The target is a protein from Flavobacteriaceae annotated as dihydrolipoamide dehydrogenase, and the sequence used here may be one domain of it. Its binding site is a set of β-strands and neighbouring loops, against which a 73-residue minibinder lays a strand of its own.

Target sequence: MKKIFTLLFASTFLFASCSDDGEVGPQGPPGEDGLGAIPAIFEVESDFVYDSGADYWTTDLITFENFTNFETYETDVVLVYRLDAVGEYNDGPVDEWSLLPQNFFTTEGTIQYVFNHTFVDAEIFIDGNYTLNNLDPGFTDGQIFRIVIIPGDVYSSSNFDENNLGSVMKEFNLNVSDIKMAN

Starting binder: QRKFYGFDDMEASFDPDTNLLTITLTKDGKETTYIIDVDENGTPLDDDTYIVIIEDEDGNKFTFTINLADAMV

The predicted pose of the binder on its target:
Amino acid sequence: MKKIFTLLFASTFLFASCSDDGEVGPQGPPGEDGLGAIPAIFEVESDFVYDSGADYWTTDLITFENFTNFETYETDVVLVYRLDAVGEYNDGPVDEWSLLPQNFFTTEGTIQYVFNHTFVDAEIFIDGNYTLNNLDPGFTDGQIFRIVIIPGDVYSSSNFDENNLGSVMKEFNLNVSDIKMAN
Amino acid sequence: QRKFYGFDDMEASFDPDTNLLTITLTKDGKETTYIIDVDENGTPLDDDTYIVIIEDEDGNKFTFTINLADAMV
């Protein structure tokens, strides 16, 4: 089942997946979004590891329970943002966060940051249209991601620009002090 | 397995004489070309690097980060 959905994701996108394993767990009970009614955000620094057989890069699994004791459900929405290089506008550093999938055009070709998730974890990938074994460490080392988990009913009833992390944090009352850090 | 989520291929080129960025997306054997003025439609990260958002006919948005020197002919 997940492999069929993975092919659909490559064509139509619902879940991005390069490592499809069967259904991870049953869908949670209906009407339990109250336990996940509080959106969560956490930040992780990741190094990517090259898979020479598949010619892509991947992180270790990012397990949600390592950041909090809240329960997560298959109806939750997961958004992943990558920190771009810090820019300076108006006399100060300004962090830029890009929603995944994030695409880069390089001199060798094009690469894409993409993620797959279950209701309990996520995995982030770098794939591309050329052989990636010599991908610059600036893409693979010390990459910083913010992961936002939003209950599905809350997500569906909200109005915000998901391409803008600041808009998401404002809509769901997430302050910088709410960000859980993992290593 | 596809190399890219959502597309079979993605390429870009930048023409400094016209200041236009061309992004070509291939899906199911069909190419779609987007021509972008990065000064009007890009968010600069540094002198040569921009974030560009493309919107398709269905309203889907795709974010690209591009160094213009890397995309030159």

In the starting design, binder Thr63 and Thr65 pair backbone to backbone with target Asn103 and Phe105. Binder Ala12, Ile23, Phe64 and Ile66 gather around that phenylalanine, while binder Leu45 rests against target Asp84 and Glu96. All structures and outcomes here are predicted rather than measured. Each variant is made from, and compared with, the running best, initially the starting design.

## Variant 1: Thr65Ile

Besides pairing with the target strand, binder Thr65 hydrogen-bonds to target Gln102 and lies against Phe104. With isoleucine, predicted affinity is about the same, and the change is not kept. The backbone pairing survives, and packing on Gln102 replaces the hydrogen bond, apparently an even trade. The binder also shifts, and its Pro44 leaves target Tyr89.

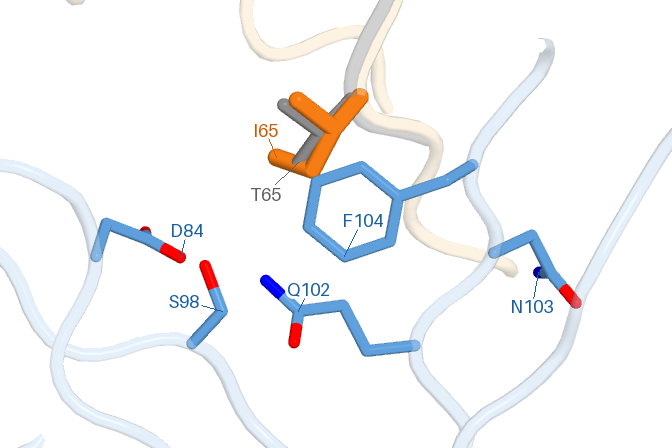
Binder Thr65Ile, with the old side chain gray, the new one orange, and target Asp84, Ser98, Gln102, Asn103 and Phe104 blue. Only one of the repeated predictions is pictured each time, with dashes for its possible hydrogen bonds; the text follows the consensus of the predictions, so the two can differ.

## Variant 2: Phe64Gly

Binder Phe64, in the middle of the pairing strand, contacts target Asn103 and Phe105. The glycine variant ranks far worse and cannot be placed reliably on the target. Glycine removes the ring and makes the backbone more flexible, which probably undermines both packing and strand pairing.

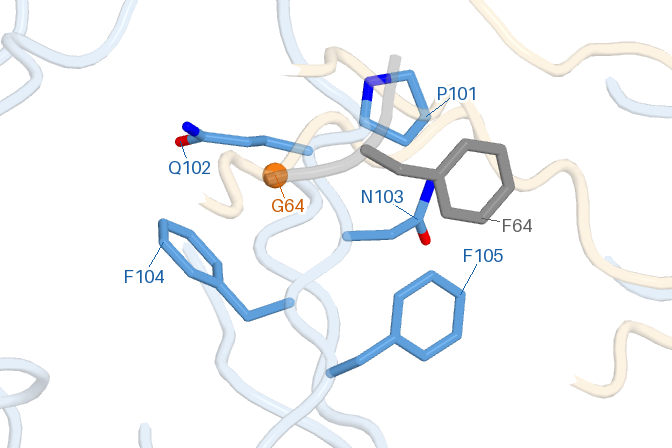
Phe64Gly laid onto the earlier design's pose, beside target Pro101 through Phe105.

## Variant 3: Glu11Asp

Glu11, in the binder's first strand, only grazes target Phe105 and Thr110. Shortening it to aspartate leaves the ranking essentially unchanged, so the starting design stays. The pose moves, and Asp11 keeps a faint contact with Phe105. Retaining the charge at so peripheral a position plausibly alters little.

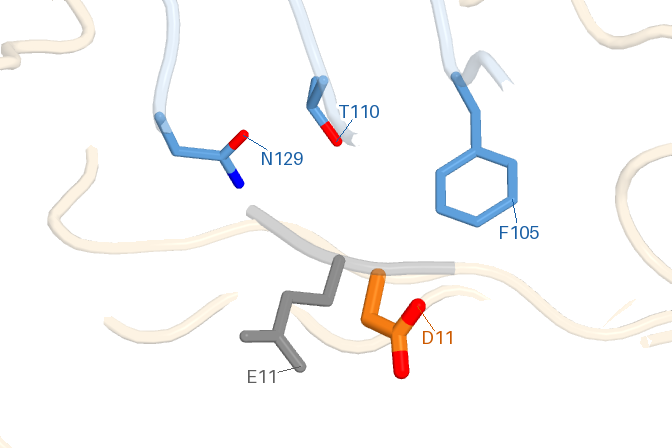
Glu11Asp with target Phe105, Thr110 and Asn129.

## Variant 4: Glu11Lys

The same binder glutamate, at the fringe of target Phe105 and Thr110, now takes the opposite charge. Predicted affinity is higher, and Lys11 enters the running best. Lysine touches those residues just as lightly, so direct contacts do not explain the gain. The target is acidic overall, and a less negative binder may suit it at longer range.

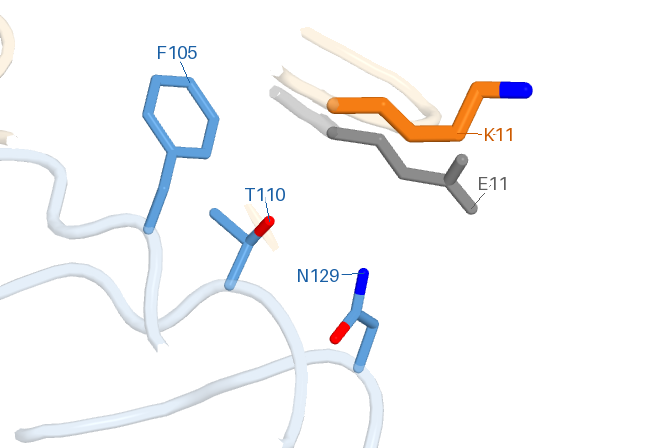
Glu11Lys with target Phe105, Thr110 and Asn129.

## Variant 5: Thr65Tyr

A large aromatic side chain replaces binder Thr65, next to target Gln102 and Phe104. This change is expected to reduce affinity. Tyrosine keeps the strand pairing and hydrogen-bonds to target Asp84 and Ser98, but binder Leu45 and Ile51 lose contact with Asp84, as does binder Pro44 with target Tyr89. The ring seems to displace more useful packing than it supplies.

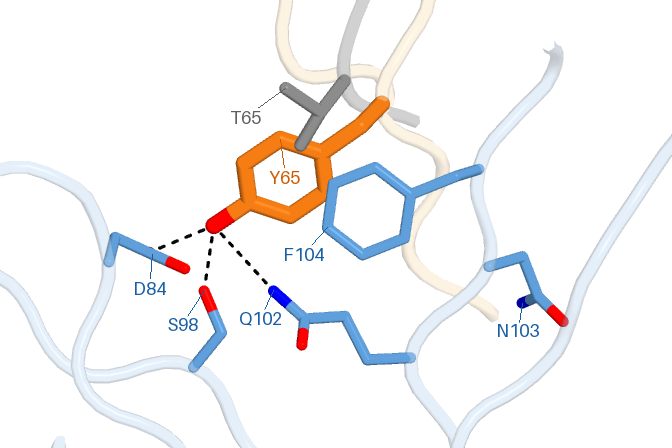
Thr65Tyr with target Asp84, Ser98 and Gln102 through Phe104.

## Variant 6: Lys11Glu/Pro44Glu/Ile66Glu/Asp70Ser

Binder Lys11 returns to glutamate, alongside changes to Pro44, Ile66 and Asp70, which touch target Tyr89, Phe105 and Thr107 respectively. The combination ranks far worse, with no dependable bound arrangement. Added negative charge facing an acidic target and a carboxylate beside Phe105 are both plausible causes, but the loss cannot be assigned to any one change.

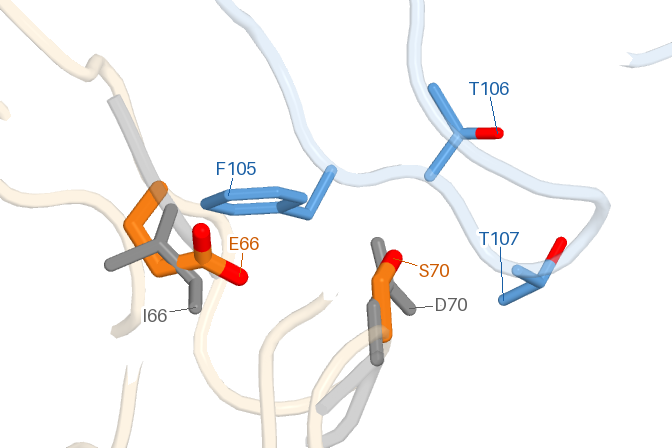
Asp70Ser and Ile66Glu with target Phe105, Thr106 and Thr107.

## Variant 7: Thr65Ile

Binder Thr65, hydrogen-bonded to target Gln102, becomes isoleucine again, this time with Lys11 present. The variant ranks level with the running best and is not carried forward. Isoleucine lies against target Gln102 and Phe104 with the pairing intact, although binder Ile51 loses target Asp84. Either β-branched residue appears to suit this strand position.

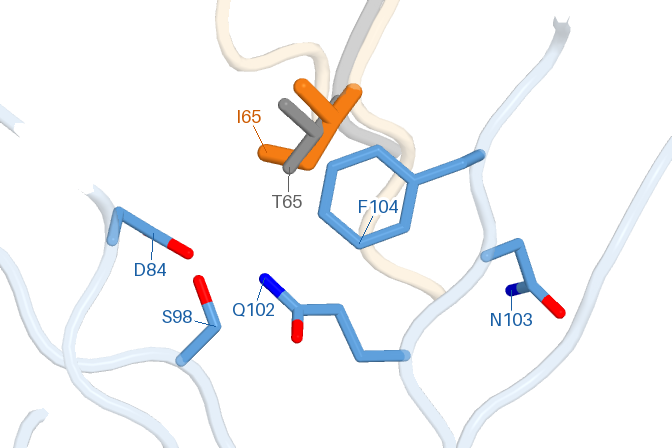
Thr65Ile with target Asp84, Ser98 and Gln102 through Phe104.

## Variant 8: Ile66Val

Binder Ile66 sits in the pairing strand against target Phe105, and valine trims it by one carbon. Predicted affinity hardly moves, so the running best is unchanged. The binder shifts and valine still reaches the ring, which may be why the trim is tolerated.

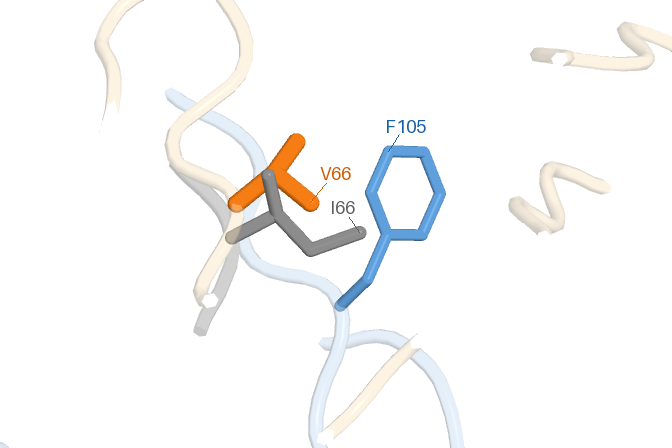
Ile66Val beside target Phe105.

## Variant 9: Ile51Lys

Ile51, in the binder's fifth strand, presents a hydrocarbon side chain to target Asp84. Lysine here is expected to enhance affinity and is carried forward. It forms salt bridges with target Asp84 and Glu96, and hydrogen bonds with Ser98 and the backbone of Trp97. Binder Leu45 also gains a backbone hydrogen bond to target Gly87. Matching an acidic patch with a positive charge probably outweighs what is lost: binder Pro44's contact with target Tyr89, and binder Thr65's bond to target Gln102.

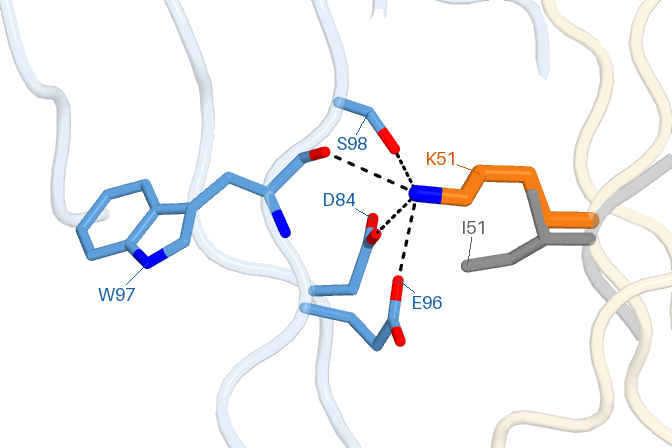
Ile51Lys with target Asp84, Glu96, Trp97 and Ser98.

## Variant 10: Phe64Tyr

Tyrosine adds a hydroxyl to the binder ring that meets target Asn103 and Phe105. The result ranks worse. The ring keeps both partners and binder Pro44 regains target Tyr89, but binder Met10 comes away from Phe105. The hydroxyl may disturb a closely fitted nonpolar cluster.

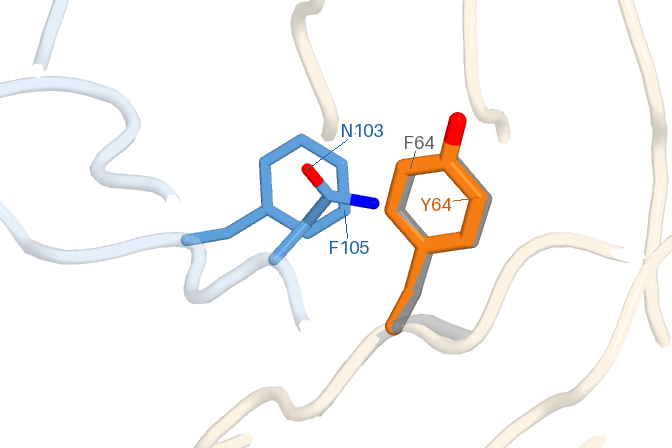
Phe64Tyr with target Asn103 and Phe105.

## Variant 11: Phe64Asn

Binder Phe64, against target Asn103 and Phe105, is exchanged for a small polar amide. Predicted affinity is far lower, and the binder's placement becomes uncertain. Taken with glycine and tyrosine, this suggests that the position needs bulk and prefers it entirely nonpolar.

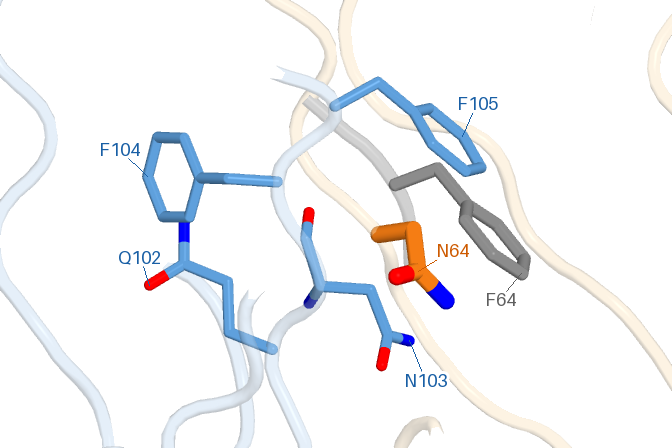
Phe64Asn laid onto the earlier design's pose, beside target Gln102 through Phe105.

## Variant 12: Asp9Asn

Asp9, in the binder's first strand, hydrogen-bonds to target Asn129. Its neutral counterpart ranks about the same and is not kept. Asn9 only brushes Asn129, while binder Arg2 picks up a salt bridge to target Asp127, possibly offsetting the lost bond.

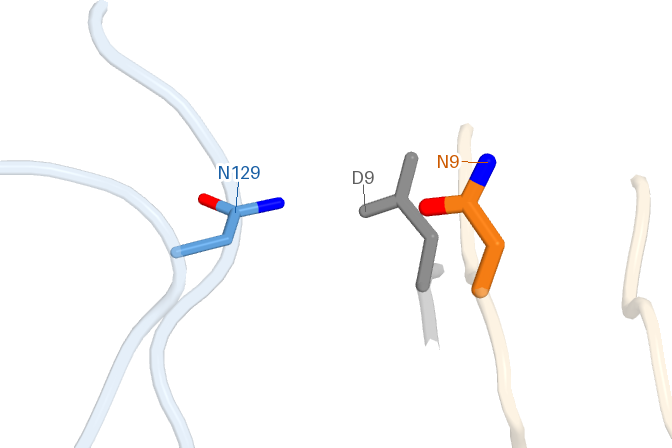
Asp9Asn beside target Asn129.

## Variant 13: Ile66Val

Binder Ile66, on target Phe105, is shortened again, now in a design carrying Lys51. This time predicted affinity is higher, and Val66 joins Lys11 and Lys51 in the running best. Valine touches the same ring, so the contacts offer no explanation. The contrast with variant 8 suggests that the value of a small packing change can depend on the rest of the design.

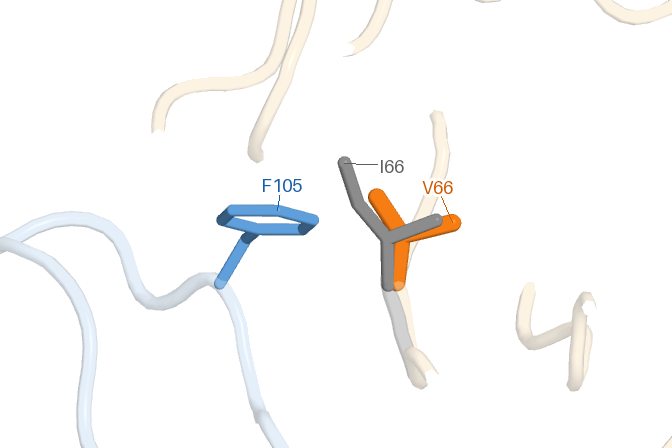
Ile66Val beside target Phe105.

## Variant 14: Met10Arg

Binder Met10, in the first strand, lies across target Asn103, Phe105 and Thr110 and makes a backbone hydrogen bond to Thr110. Arginine is expected to reduce affinity sharply. It still touches Phe105 and hydrogen-bonds to Asn103, and binder Arg2 gains a bond to the backbone of target Tyr130, but the hold on Thr110 is gone. That loss, with a long charged side chain beside the nonpolar cluster, is the likely cost.

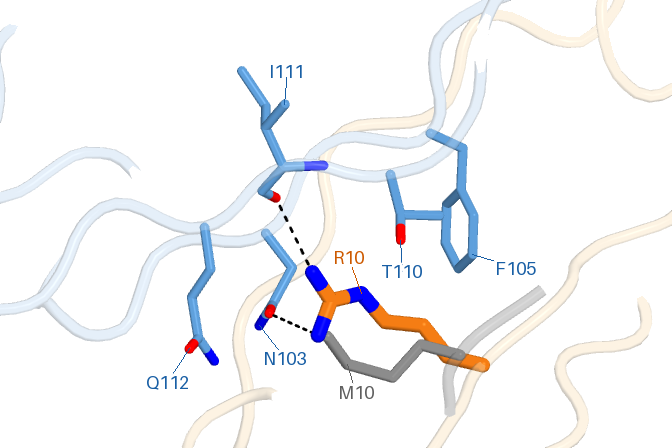
Met10Arg with target Asn103, Phe105 and Thr110 through Gln112.

## Variant 15: Ile53Lys

Binder Ile53, two places along the strand from Lys51, makes only marginal contact with target Asn163. With lysine here, the design ranks worse. Lys53 finds no stable partner, binder Lys61 loses its salt bridge to target Asp161 and its contact with Asn163, and binder Thr63 no longer pairs with target Asn103. Binder Asp9 does gain a bond to target Asn129. An unpartnered charge may unsettle its neighbours, outweighing any general attraction to the acidic target.

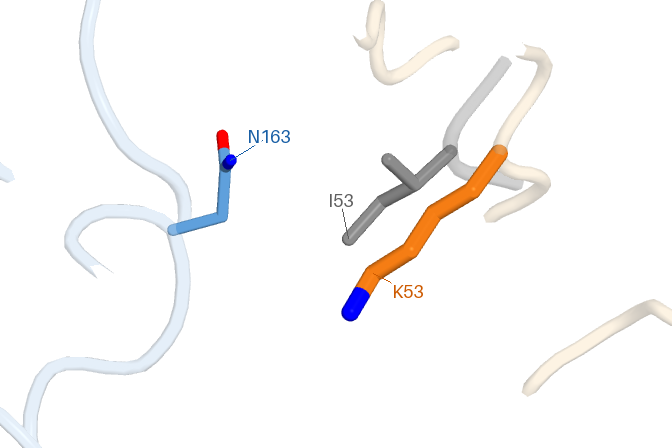
Ile53Lys beside target Asn163.

## Variant 16: Ala12Met

Ala12, in the binder's first strand, touches target Phe105 with its methyl group. Methionine lowers predicted affinity. It meets the same ring and gains no other partner, so the contacts leave the cause unclear, though the long side chain may crowd the cluster.

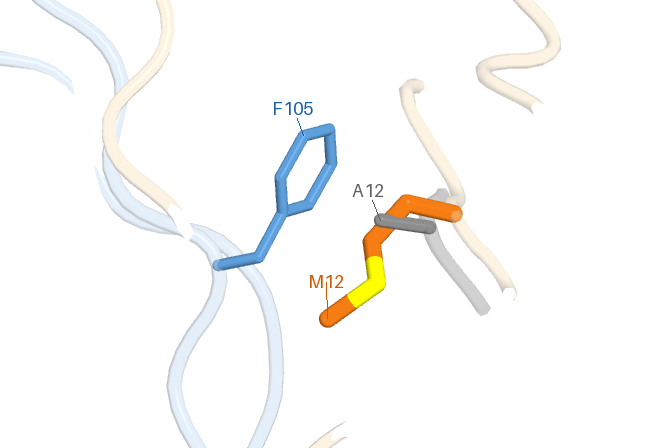
Ala12Met beside target Phe105.

## Variant 17: Met10His/Ala12Val/Thr63Leu/Val66Met

Binder Met10, Ala12 and Val66 all touch target Phe105, with Met10 also on Asn103 and Thr110, while binder Thr63 bonds to Asn103 through its backbone. Changed together, they give a variant that ranks better and becomes the running best.

His10 hydrogen-bonds to target Thr110 and rests against it, and Val12 and Met66 stay on Phe105. Leu63 keeps the pairing and adds packing on target Ser98 and Gln102. Elsewhere, binder Phe7, Ile53 and Ala71 settle against target Asn103, Asn163 and Phe105 respectively, while binder Phe4, Ile23 and Lys61 lose their links to target Ile111, Phe105 and Asp161. Broader packing along the strand, with Thr110 still held, may explain the gain, but no single change can be credited.

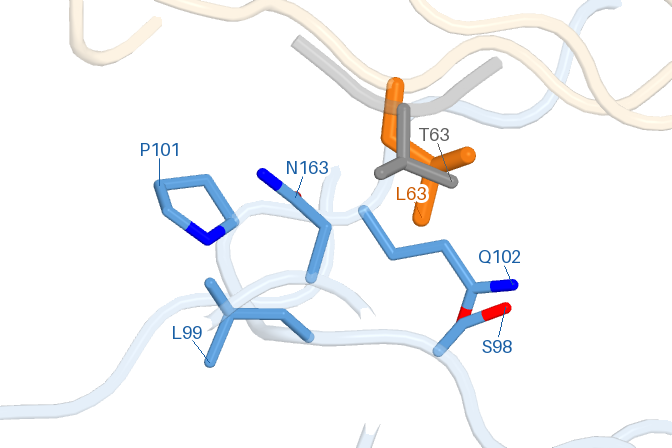
Thr63Leu with target Ser98, Leu99, Pro101, Gln102 and Asn163.

## The overall best

Variant 17 is the best design and ranks far better than the start, from which it differs by Met10His/Glu11Lys/Ala12Val/Ile51Lys/Thr63Leu/Ile66Met. Its interface is predicted with confidence.

Final binder: QRKFYGFDDHKVSFDPDTNLLTITLTKDGKETTYIIDVDENGTPLDDDTYKVIIEDEDGNKFLFTMNLADAMV

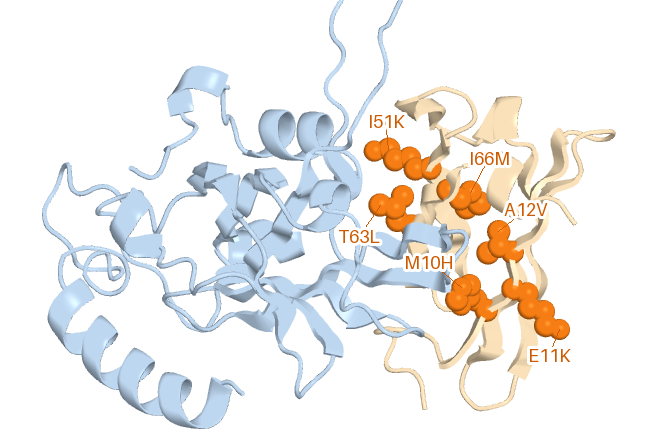
The final complex, with the target pale blue, the binder pale orange and side chains that differ from the start as orange spheres.

## What the target wants

The predictions favor a binder strand, positions 63 to 66, that pairs with target Asn103 and Phe105 and helps surround the Phe105 ring with nonpolar side chains. Binder position 64 does best with phenylalanine, and position 65 takes threonine or isoleucine. Position 66 accepts isoleucine, valine or, in combination, methionine. Position 12 suits a compact residue. Valine there, leucine at 63 and a histidine at 10 that holds target Thr110 are supported only as part of a joint change.

The predictions also favor lysine at binder position 51, facing target Asp84 and Glu96, and at position 11, where the reason is less clear. Positive charge has to be well placed, since arginine at 10 and lysine at 53 both lower predicted affinity. The other things to avoid in the binder are small or polar residues at 64, tyrosine at 65, methionine at 12 and, on the evidence of one combined variant, several added acidic residues around the interface.